Side-chain swaps in a nanobody against a molybdate-binding protein

The target was the molybdate ABC transporter substrate-binding protein from Pseudomonadota.

Target sequence: MLKTLTCFVLLISLGAAHAGSATVAAAATLRYALDEISLQFTKATGHSLKVAYGSSGNFYSQIKQGAPFDVFLSADMVFPQKLVDEKLAALPVLPYSEGRLVLLLPRKTRLKPDGSLADLAAALKDGRLSKLAIANPTVAPYGMRAQEALMHADLWAKVKPRLVMGENIGQATQFVASGAAQAGLVALSLALAPELAVRTQYALVPREWHQPLVQGMVLIRPDNPAAKAFADFMNTAPARAVLKKYGYDEVLGR

Starting nanobody, numbered sequentially along the chain: QVQLVESGGGLVQAGGSLRLSCAASGRLSDDYTMGWFRQAPGKERDIVAAIMGDLVSKYYADSVKGRFTISRDNAKNTVYLQMNSLKPEDTAVYYCNAARRVIRPSRSDDSWGQGTQVTVSS

This is the structural model for those sequences.
């Protein structure tokens, strides 16, 4: 009687996680928050991110022209939805945060830190304000919201000759921090960063003075495992904590 | 409201080290961002480094990256600047700053120290 001992070796195909990378187009408002999130993501997953910061409208145009981004984090919902409608990005647009618009002033200033913008008209007349910084409203959602807020306050026509426009919200913020502009309408997330917090002061612009700053992302290459992992990581408690630290609100319906 | 006192300055040879301290008389809650600035003779006060209350989010000016380290001990209400590989161009009065992080409309009510002299001889 020959007893055949069949040893079943259960080979579980554990897909060794290959360290991958994803190229990310990110709105400049995310500069500090996403730098921190990127480090946490790499530590948690072994994947790396190559992040380019700029205006959402410029990235939209670059992606339409075939720029090889894997993920697009916009400062709005409109630009990523356009890419989805044009079949250049995967459904759905994923809201990841809500931003805030602020009046930013240098730490030492003769202007009042008043988010109603009530001091700006007087400051134009008496020479305390010669340059107002915004991001370019043709390509930057924070620039568009700044224009809307200025129109709501009946200031747009008055400030238009005095605008200094940044190519993105990061550059506009640096015009205030450097003193090239006496005031700016910029992102809360940048005002809260360590550099800006000690160099500047800010006041919140009322939310109802502009369209909501609900910010969305899309996967351009959803088959890249690092890009998919990154999109998932943005919903984790660590990533959300970093966004909250930089003044982003959570979005409903996530 | 918060009063700040810097210490630890002095005369040091190029390549040497100093540790600056900034002691706060009031409580430094997590919503304070602390900064170090410096002012060389005839120049404007420039940022050197900053640290948030979470002790993680930091900033360094390019001229000091890799040489200076900011740290913060919330239990002692103290912020530190470890300055290594000092150069003659680091010669300045160093000032500590406290800026309260607020989400609501802010006042321009900041705290600055009186400064501590750092002199780096060649």
């Amino acid at each position: 009687m020959l007893k055949t001992l069949t040893c079943f070796v259960l080979l579980i195909s554990l897909g060794a996680a290959h360290a991958g990378s994803a190229t990310v187009a990110a709105a400049a408002t995310l500069r500090y928050a996403l730098d921190e999130i990127s480090l946490q993501f790499t530590k948690a997953t072994g994947h790396s991110l190559k992040v380019a910061y700029g205006s959402s409208g410029n990235f939209y145009s670059q992606i339409k022209q075939g720029a090889p981004f894997d993920v697009f984090l916009s400062a709005d919902m409109v630009f990523p939805q356009k890419l989805v409608d044009e079949k250049l990005a995967a459904l759905p647009v994923l809201p990841y945060s809500e931003g805030r618009l602020v009046l930013l002033l240098p730490r030492k200033t003769r202007l009042k830190p008043d988010g109603s913008l009530a001091d700006l008209a007087a400051a134009l007349k008496d020479g305390r304000l010669s340059k107002l910084a915004i991001a370019n409203p043709t390509v930057a959602p924070y620039g568009m919201r700044a224009q809307e807020a200025l129109m709501h306050a009946d200031l747009w026509a008055k400030v238009k000759p005095r605008l200094v426009m940044g190519e993105n919200i990061g550059q506009a913020t640096q015009f205030v921090a450097s003193g090239a502009a006496q005031a700016g309408l910029v992102a809360l997330s940048l005002a809260l960063a360590p550099e800006l917090a000690v160099r500047t002061q800010y006041a919140l612009v009322p939310r109802e003075w502009h369209q909501p700053l609900v910010q969305g992302m899309v996967l351009i290459r959803p088959d890249n495992p690092a890009a998919k992992a990154f999109a998932d990581f943005m919903n984790t408690a660590p990533a959300r904590a970093v966004l909250k630290k930089y003044g982003y609100d959570e979005v409903l319906g996530r | 409201q918060v009063q700040l006192v810097e210490s630890g300055g002095g005369l040091v040879q190029a390549g040497g080290s100093l540790r600056l301290s900034c002691a706060a008389s009031g409580r430094l809650s997590d919503d304070y961002t602390m900064g170090w600035f410096r002012q060389a003779p005839g120049k404007e006060r420039d940022i050197v480094a900053a640290i948030m209350g979470d002790l993680v989010s930091k900033y360094y000016a390019d001229s000091v990256k890799g040489r200076f380290t900011i740290s913060r001990d919330n239990a002692k209400n103290t912020v530190y600047l470890q300055m290594n590989s000092l150069k003659p161009e680091d010669t300045a009065v160093y000032y500590c700053n406290a800026a309260r992080r607020v989400i609501r409309p802010s006042r321009s009510d900041d705290s600055w120290g009186q400064g501590t002299q750092v002199t780096v001889s060649s």

All structures and binding effects described here were predicted by computer, and none was measured in a laboratory.

1. The first mutant carried D54E/I103R, and computed binding went down sharply against the starting design, the initial incumbent. The binder's Asp54, in the CDR2 loop, had formed a salt bridge with target Lys245 while lying near the like-charged Glu36. Ile103, in CDR3, had rested against target Leu204, a nonpolar partner ill suited to a charged group. The mutant could not be placed reliably on the target, and the effects of its two swaps could not be separated here.

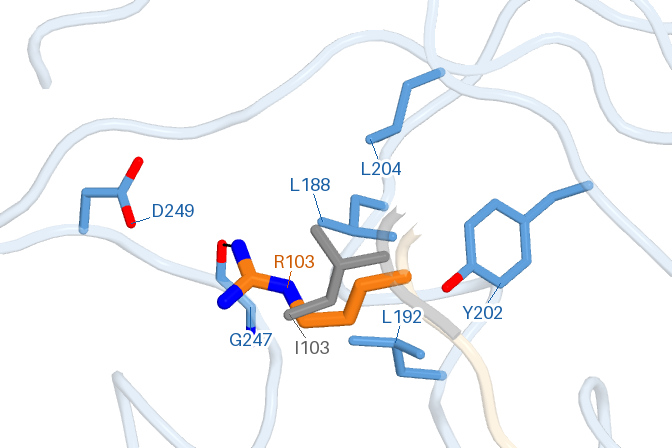
I103R near target Leu192, Tyr202 and Leu204, with the old side chain gray, the new one orange and target residues blue. Throughout, dashed lines are the polar contacts of just the one model drawn; some don't hold up in repeat predictions, and the text doesn't count them.

2. With Y59V, predicted affinity fell steeply. Tyr59 of CDR2 had lain against target Glu195, and with valine no dependable binding arrangement emerged. A short, branched side chain probably could not replace the reach and broad face of the ring.

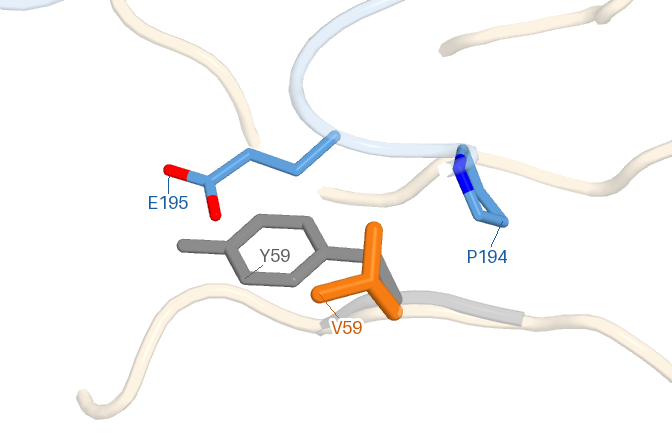
Y59V, overlaid on the incumbent's pose, with target Pro194 and Glu195.

3. Y59K underperformed the incumbent in silico by a wide margin. Lysine could in principle have paired with target Glu195, yet the model of the complex was uncertain. Together with the valine result, this suggested that tyrosine's shape mattered more here than a complementary charge.

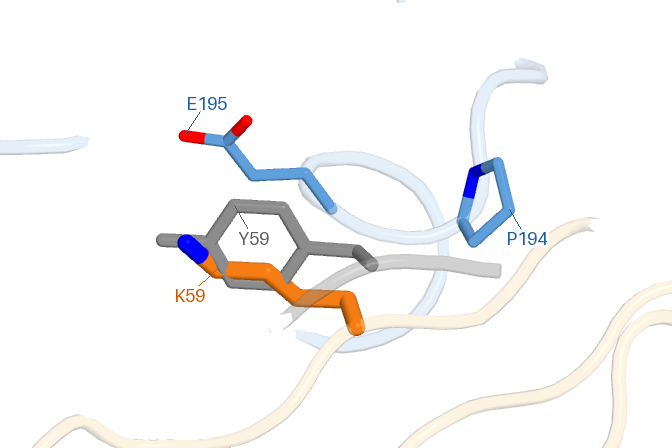
Y59K beside target Pro194 and Glu195.

4. The pair D54F/S106F sent computed binding far down. It removed the acid that had paired with target Lys245 and put a large ring at CDR3 position 106, where serine had only grazed target Pro113 and Gln201. Lost charge or added bulk could have been responsible, but there was no trustworthy structure to consult.

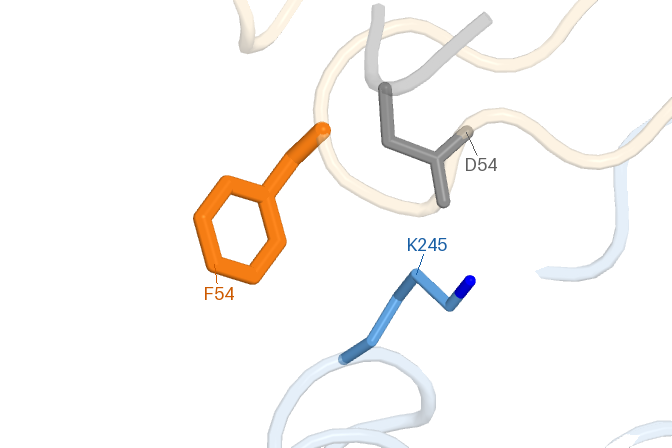
D54F, overlaid on the incumbent's pose, with target Lys245.

5. After V102F, predicted affinity fell a long way. Val102 in CDR3 had used its backbone to hydrogen-bond with target Tyr202. The mutant had no well-defined placement, so it remained an inference that the larger ring disturbed the loop shape supporting that bond.

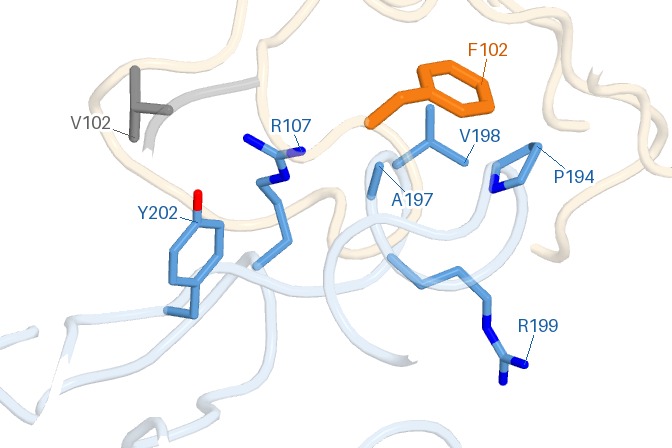
V102F, overlaid on the incumbent's pose, with target Arg107, Ala197, Val198 and Tyr202.

6. R101E underperformed heavily in silico. Arg101 in CDR3 had leaned on target Leu192 and hydrogen-bonded to the backbone of target Lys245. Glutamate is shorter, oppositely charged and unable to donate a hydrogen bond to a backbone carbonyl, which may explain why no convincing complex was found.

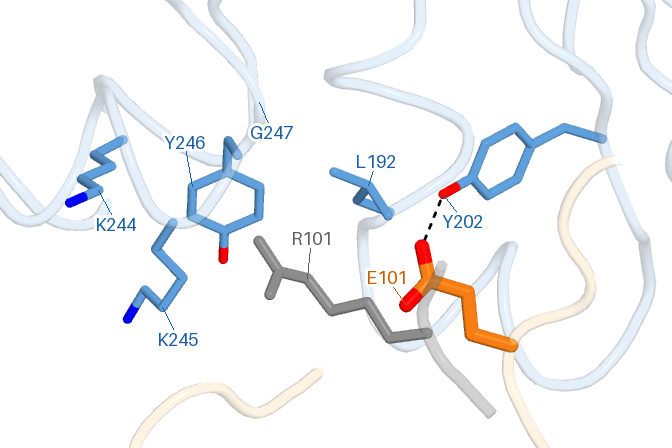
R101E with target Leu192, Tyr202, Lys245 and Tyr246.

7. Computed binding went down with A99K, though less drastically. Ala99 in CDR3 had sat against target Val198. Lysine reached the backbones of target Ala197 and Thr200 with hydrogen bonds, but brought its positive charge close to target Arg107. The binder's Asn97 and Trp112 picked up contacts with that arginine, while its Thr33, Phe37 and Asp110 lost their packing against target Pro194, Arg199 and Arg107, respectively. Repulsion and disturbed packing apparently outweighed the new bonds.

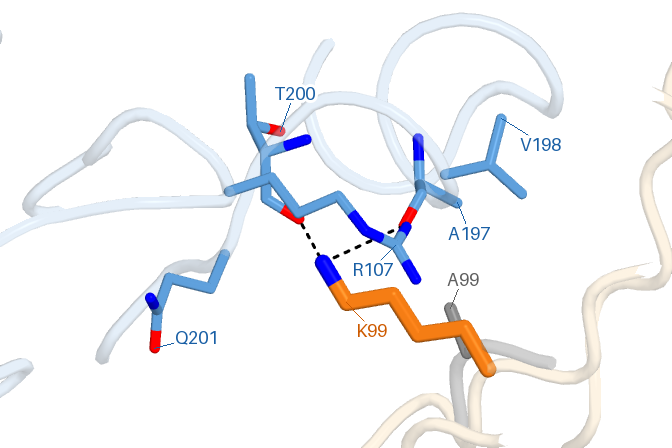
A99K among target Arg107, Ala197, Val198 and Thr200.

8. D54E was next tested alone, and predicted affinity fell sharply. Glutamate kept the charge that had paired with target Lys245 and added just one methylene group, yet the binder could no longer be positioned with confidence. The site, with target Glu36 nearby, seemed sensitive to exactly where the acid sat. This swap alone could have accounted for the first mutant's result, leaving the effect of I103R unknown.

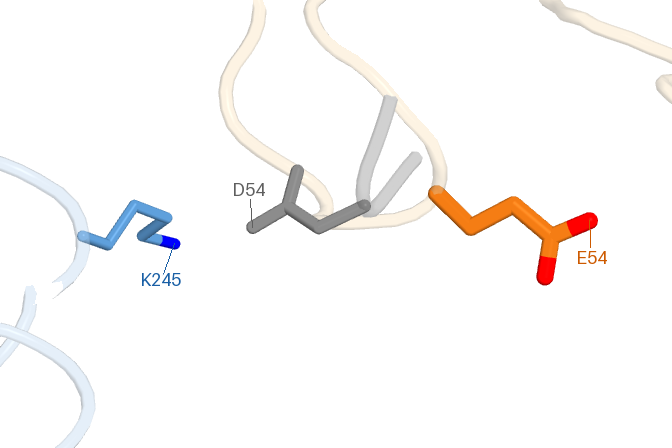
D54E, overlaid on the incumbent's pose, with target Lys245.

9. T33V outperformed the starting design in silico and became the incumbent. Valine at this CDR1 position touched the same target residues as threonine: Pro194, Ala197 and Val198. Trading a hydroxyl for a methyl group preserved the branched shape and probably suited this nonpolar patch better. The backbone of the binder's Arg100 also gained a hydrogen bond to target Arg107.

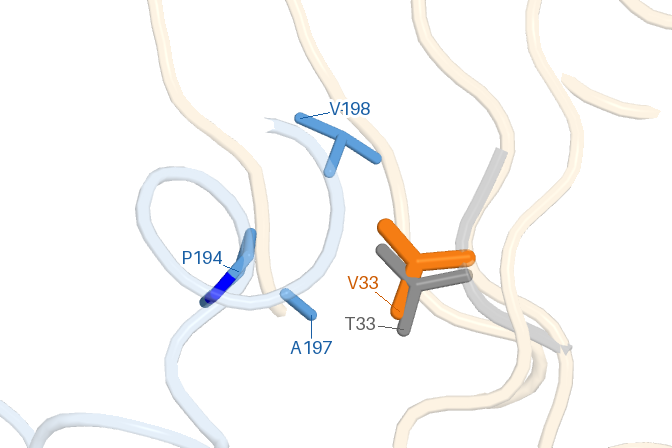
T33V against target Pro194, Ala197 and Val198.

10. When S108D was added to the T33V incumbent, computed binding went down. Ser108 in CDR3 had hydrogen-bonded to target Arg107, whereas aspartate kept no consistent contact with the target. Placing an acid near an arginine did not guarantee a salt bridge, and serine was retained.

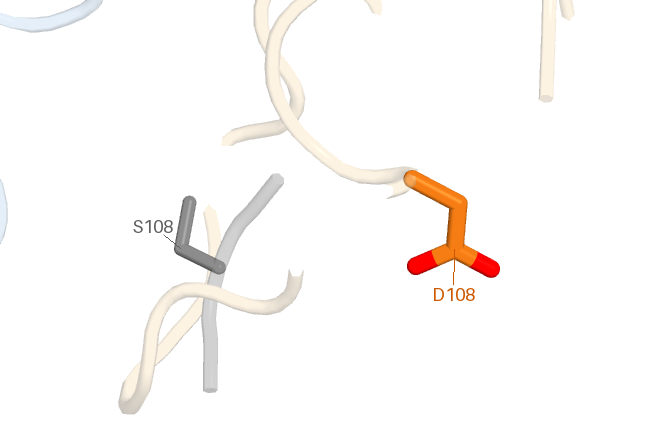
S108D, with the incumbent overlaid on the mutant's pose and no target residue near enough to draw.

11. For S57N, predicted affinity fell far below the incumbent's. Ser57 in CDR2 had made hydrogen bonds with target Glu36 and Lys245, the same residues that neighboured the binder's Asp54. Asparagine can also form hydrogen bonds, but it gave no reliable model of the complex. Its larger amide probably did not fit where the small hydroxyl had.

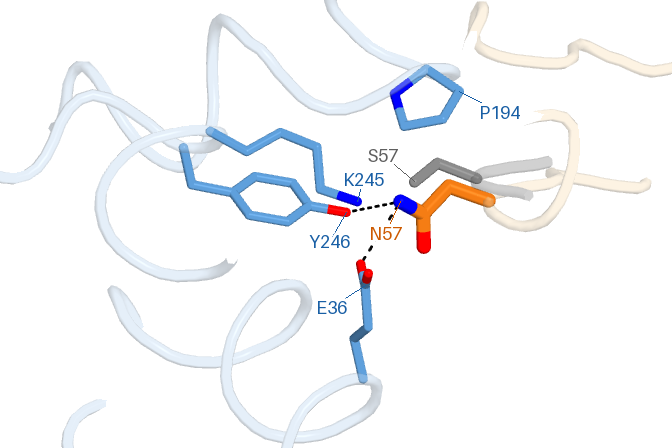
S57N with target Glu36, Pro194, Lys245 and Tyr246.

12. Two CDR3 swaps came together in I103P/D110E, and computed binding went up, so both joined T33V in the incumbent. Just before the swap, Ile103 had met target Tyr202 through both packing and a backbone hydrogen bond, and proline kept only the packing. Glu110 lay against target Arg107, as aspartate had. These contacts did not explain the gain. Proline may have stiffened the loop, but neither swap was tested alone.

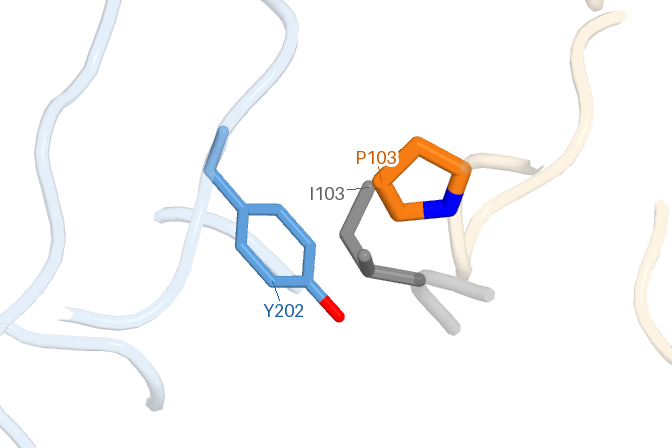
I103P beside target Tyr202.

13. The Y59K/A99S mutant greatly underperformed the incumbent in silico. It altered the binder's ring against target Glu195 and its methyl group against target Val198, and no clear binding mode remained. Y59K had already been very costly alone, so little could be concluded about serine at position 99.

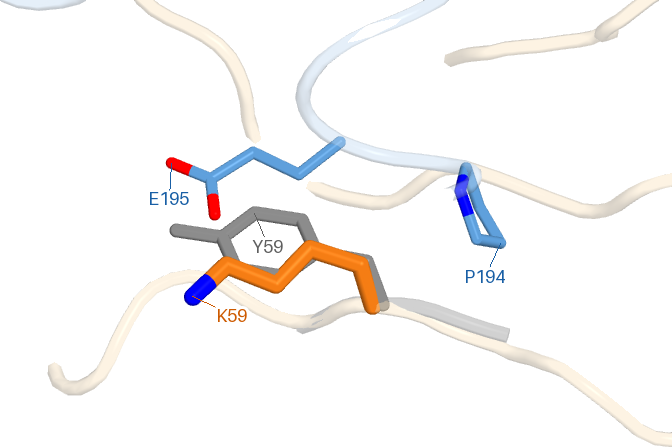
Y59K, overlaid on the incumbent's pose, with target Pro194 and Glu195.

14. With A99V, predicted affinity rose, and the swap was carried forward. Valine kept alanine's contact with target Val198 and also reached target Arg107. The binder's Arg104 gained hydrogen bonds to the backbones of target Pro113 and Tyr202 and settled against Ala203, while its Arg100 lost the backbone bond to target Arg107. A little more nonpolar bulk seemed to suit a space where the long, charged lysine had fared poorly.

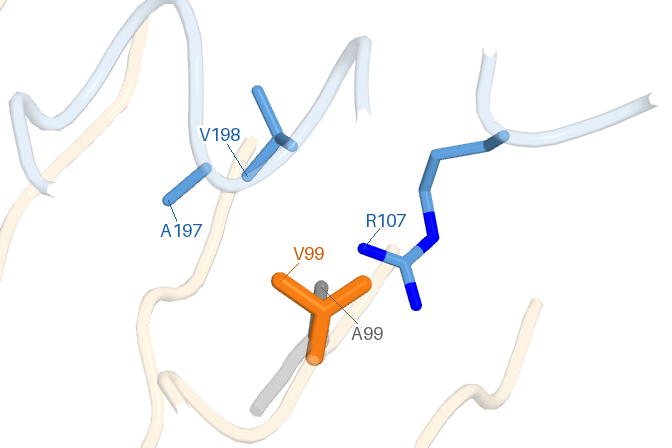
A99V with target Arg107, Ala197 and Val198.

15. D54L drove computed binding steeply down. Leucine removed the like-charge pairing with target Glu36, but it also gave up the salt bridge to Lys245 and found no lasting contact of its own. The binder's Met52 gained packing against target Tyr246, while its Ile47 and Arg104 lost theirs against Val198 and Ala203, respectively. The salt bridge appeared to be worth more than relief from the neighbouring acid.

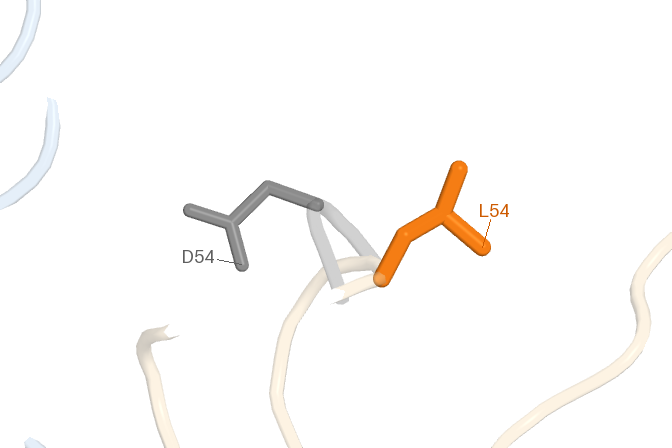
D54L, with the incumbent overlaid on the mutant's pose and no target residue near enough to draw.

16. D54G/S57F underperformed severely in silico. Gly54 offered target Lys245 a backbone hydrogen bond in place of the salt bridge. Phe57 rested on target Tyr32 and Pro194, giving up serine's hydrogen bonds to Glu36, Lys245 and Tyr246, which the binder's Leu55 now touched. The binder's Val33, Ile47 and Val99 lost contact with target Ala197, Val198 and Arg107, respectively. The new packing seemingly could not make up for these losses, although the share of each swap was unknown.

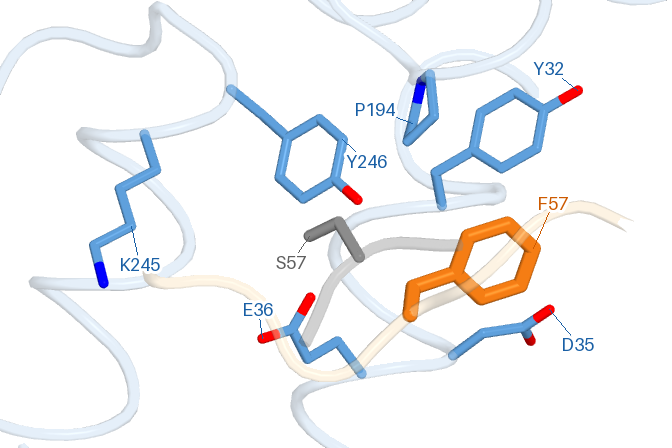
S57F among target Tyr32, Glu36, Pro194, Lys245 and Tyr246.

The best design overall was mutant 14, which carried T33V/A99V/I103P/D110E. It far outperformed the starting nanobody in silico, and its interface was predicted with confidence.

Final sequence: QVQLVESGGGLVQAGGSLRLSCAASGRLSDDYVMGWFRQAPGKERDIVAAIMGDLVSKYYADSVKGRFTISRDNAKNTVYLQMNSLKPEDTAVYYCNAVRRVPRPSRSDESWGQGTQVTVSS

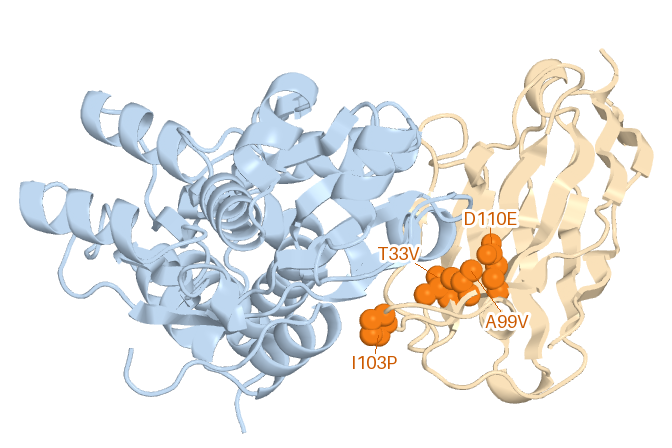
The final complex, with the target pale blue, the binder pale orange and the side chains that differ from the start as orange spheres.

The predictions favored a binder that covered target Pro194, Ala197 and Val198 with compact nonpolar side chains. Valines at binder positions 33 and 99 served this role, with Phe37, Ile47, Ala50 and Met52 contributing to the same patch. In CDR2, the preferred residues were Tyr59 against target Glu195, the short acid Asp54 paired with target Lys245, and the small Ser57 bonded to target Glu36, Lys245 and Tyr246.

In CDR3, the predictions favored keeping Arg101, which reached target Leu192 and the Lys245 backbone, and they preferred serine to aspartate at position 108. Pro103 on target Tyr202 and Glu110, salt-bridged to target Arg107 in the final model, were supported only as a pair. The binder's Arg104 and Pro105 extended the interface along the target strand from Gln201 to Ala203, but were never varied.

The changes to avoid, on these predictions, were lengthening or neutralizing the acid at binder position 54, enlarging 57, removing the ring at 59, placing a positive charge at 99, reversing the charge at 101 and putting a bulky ring at 102.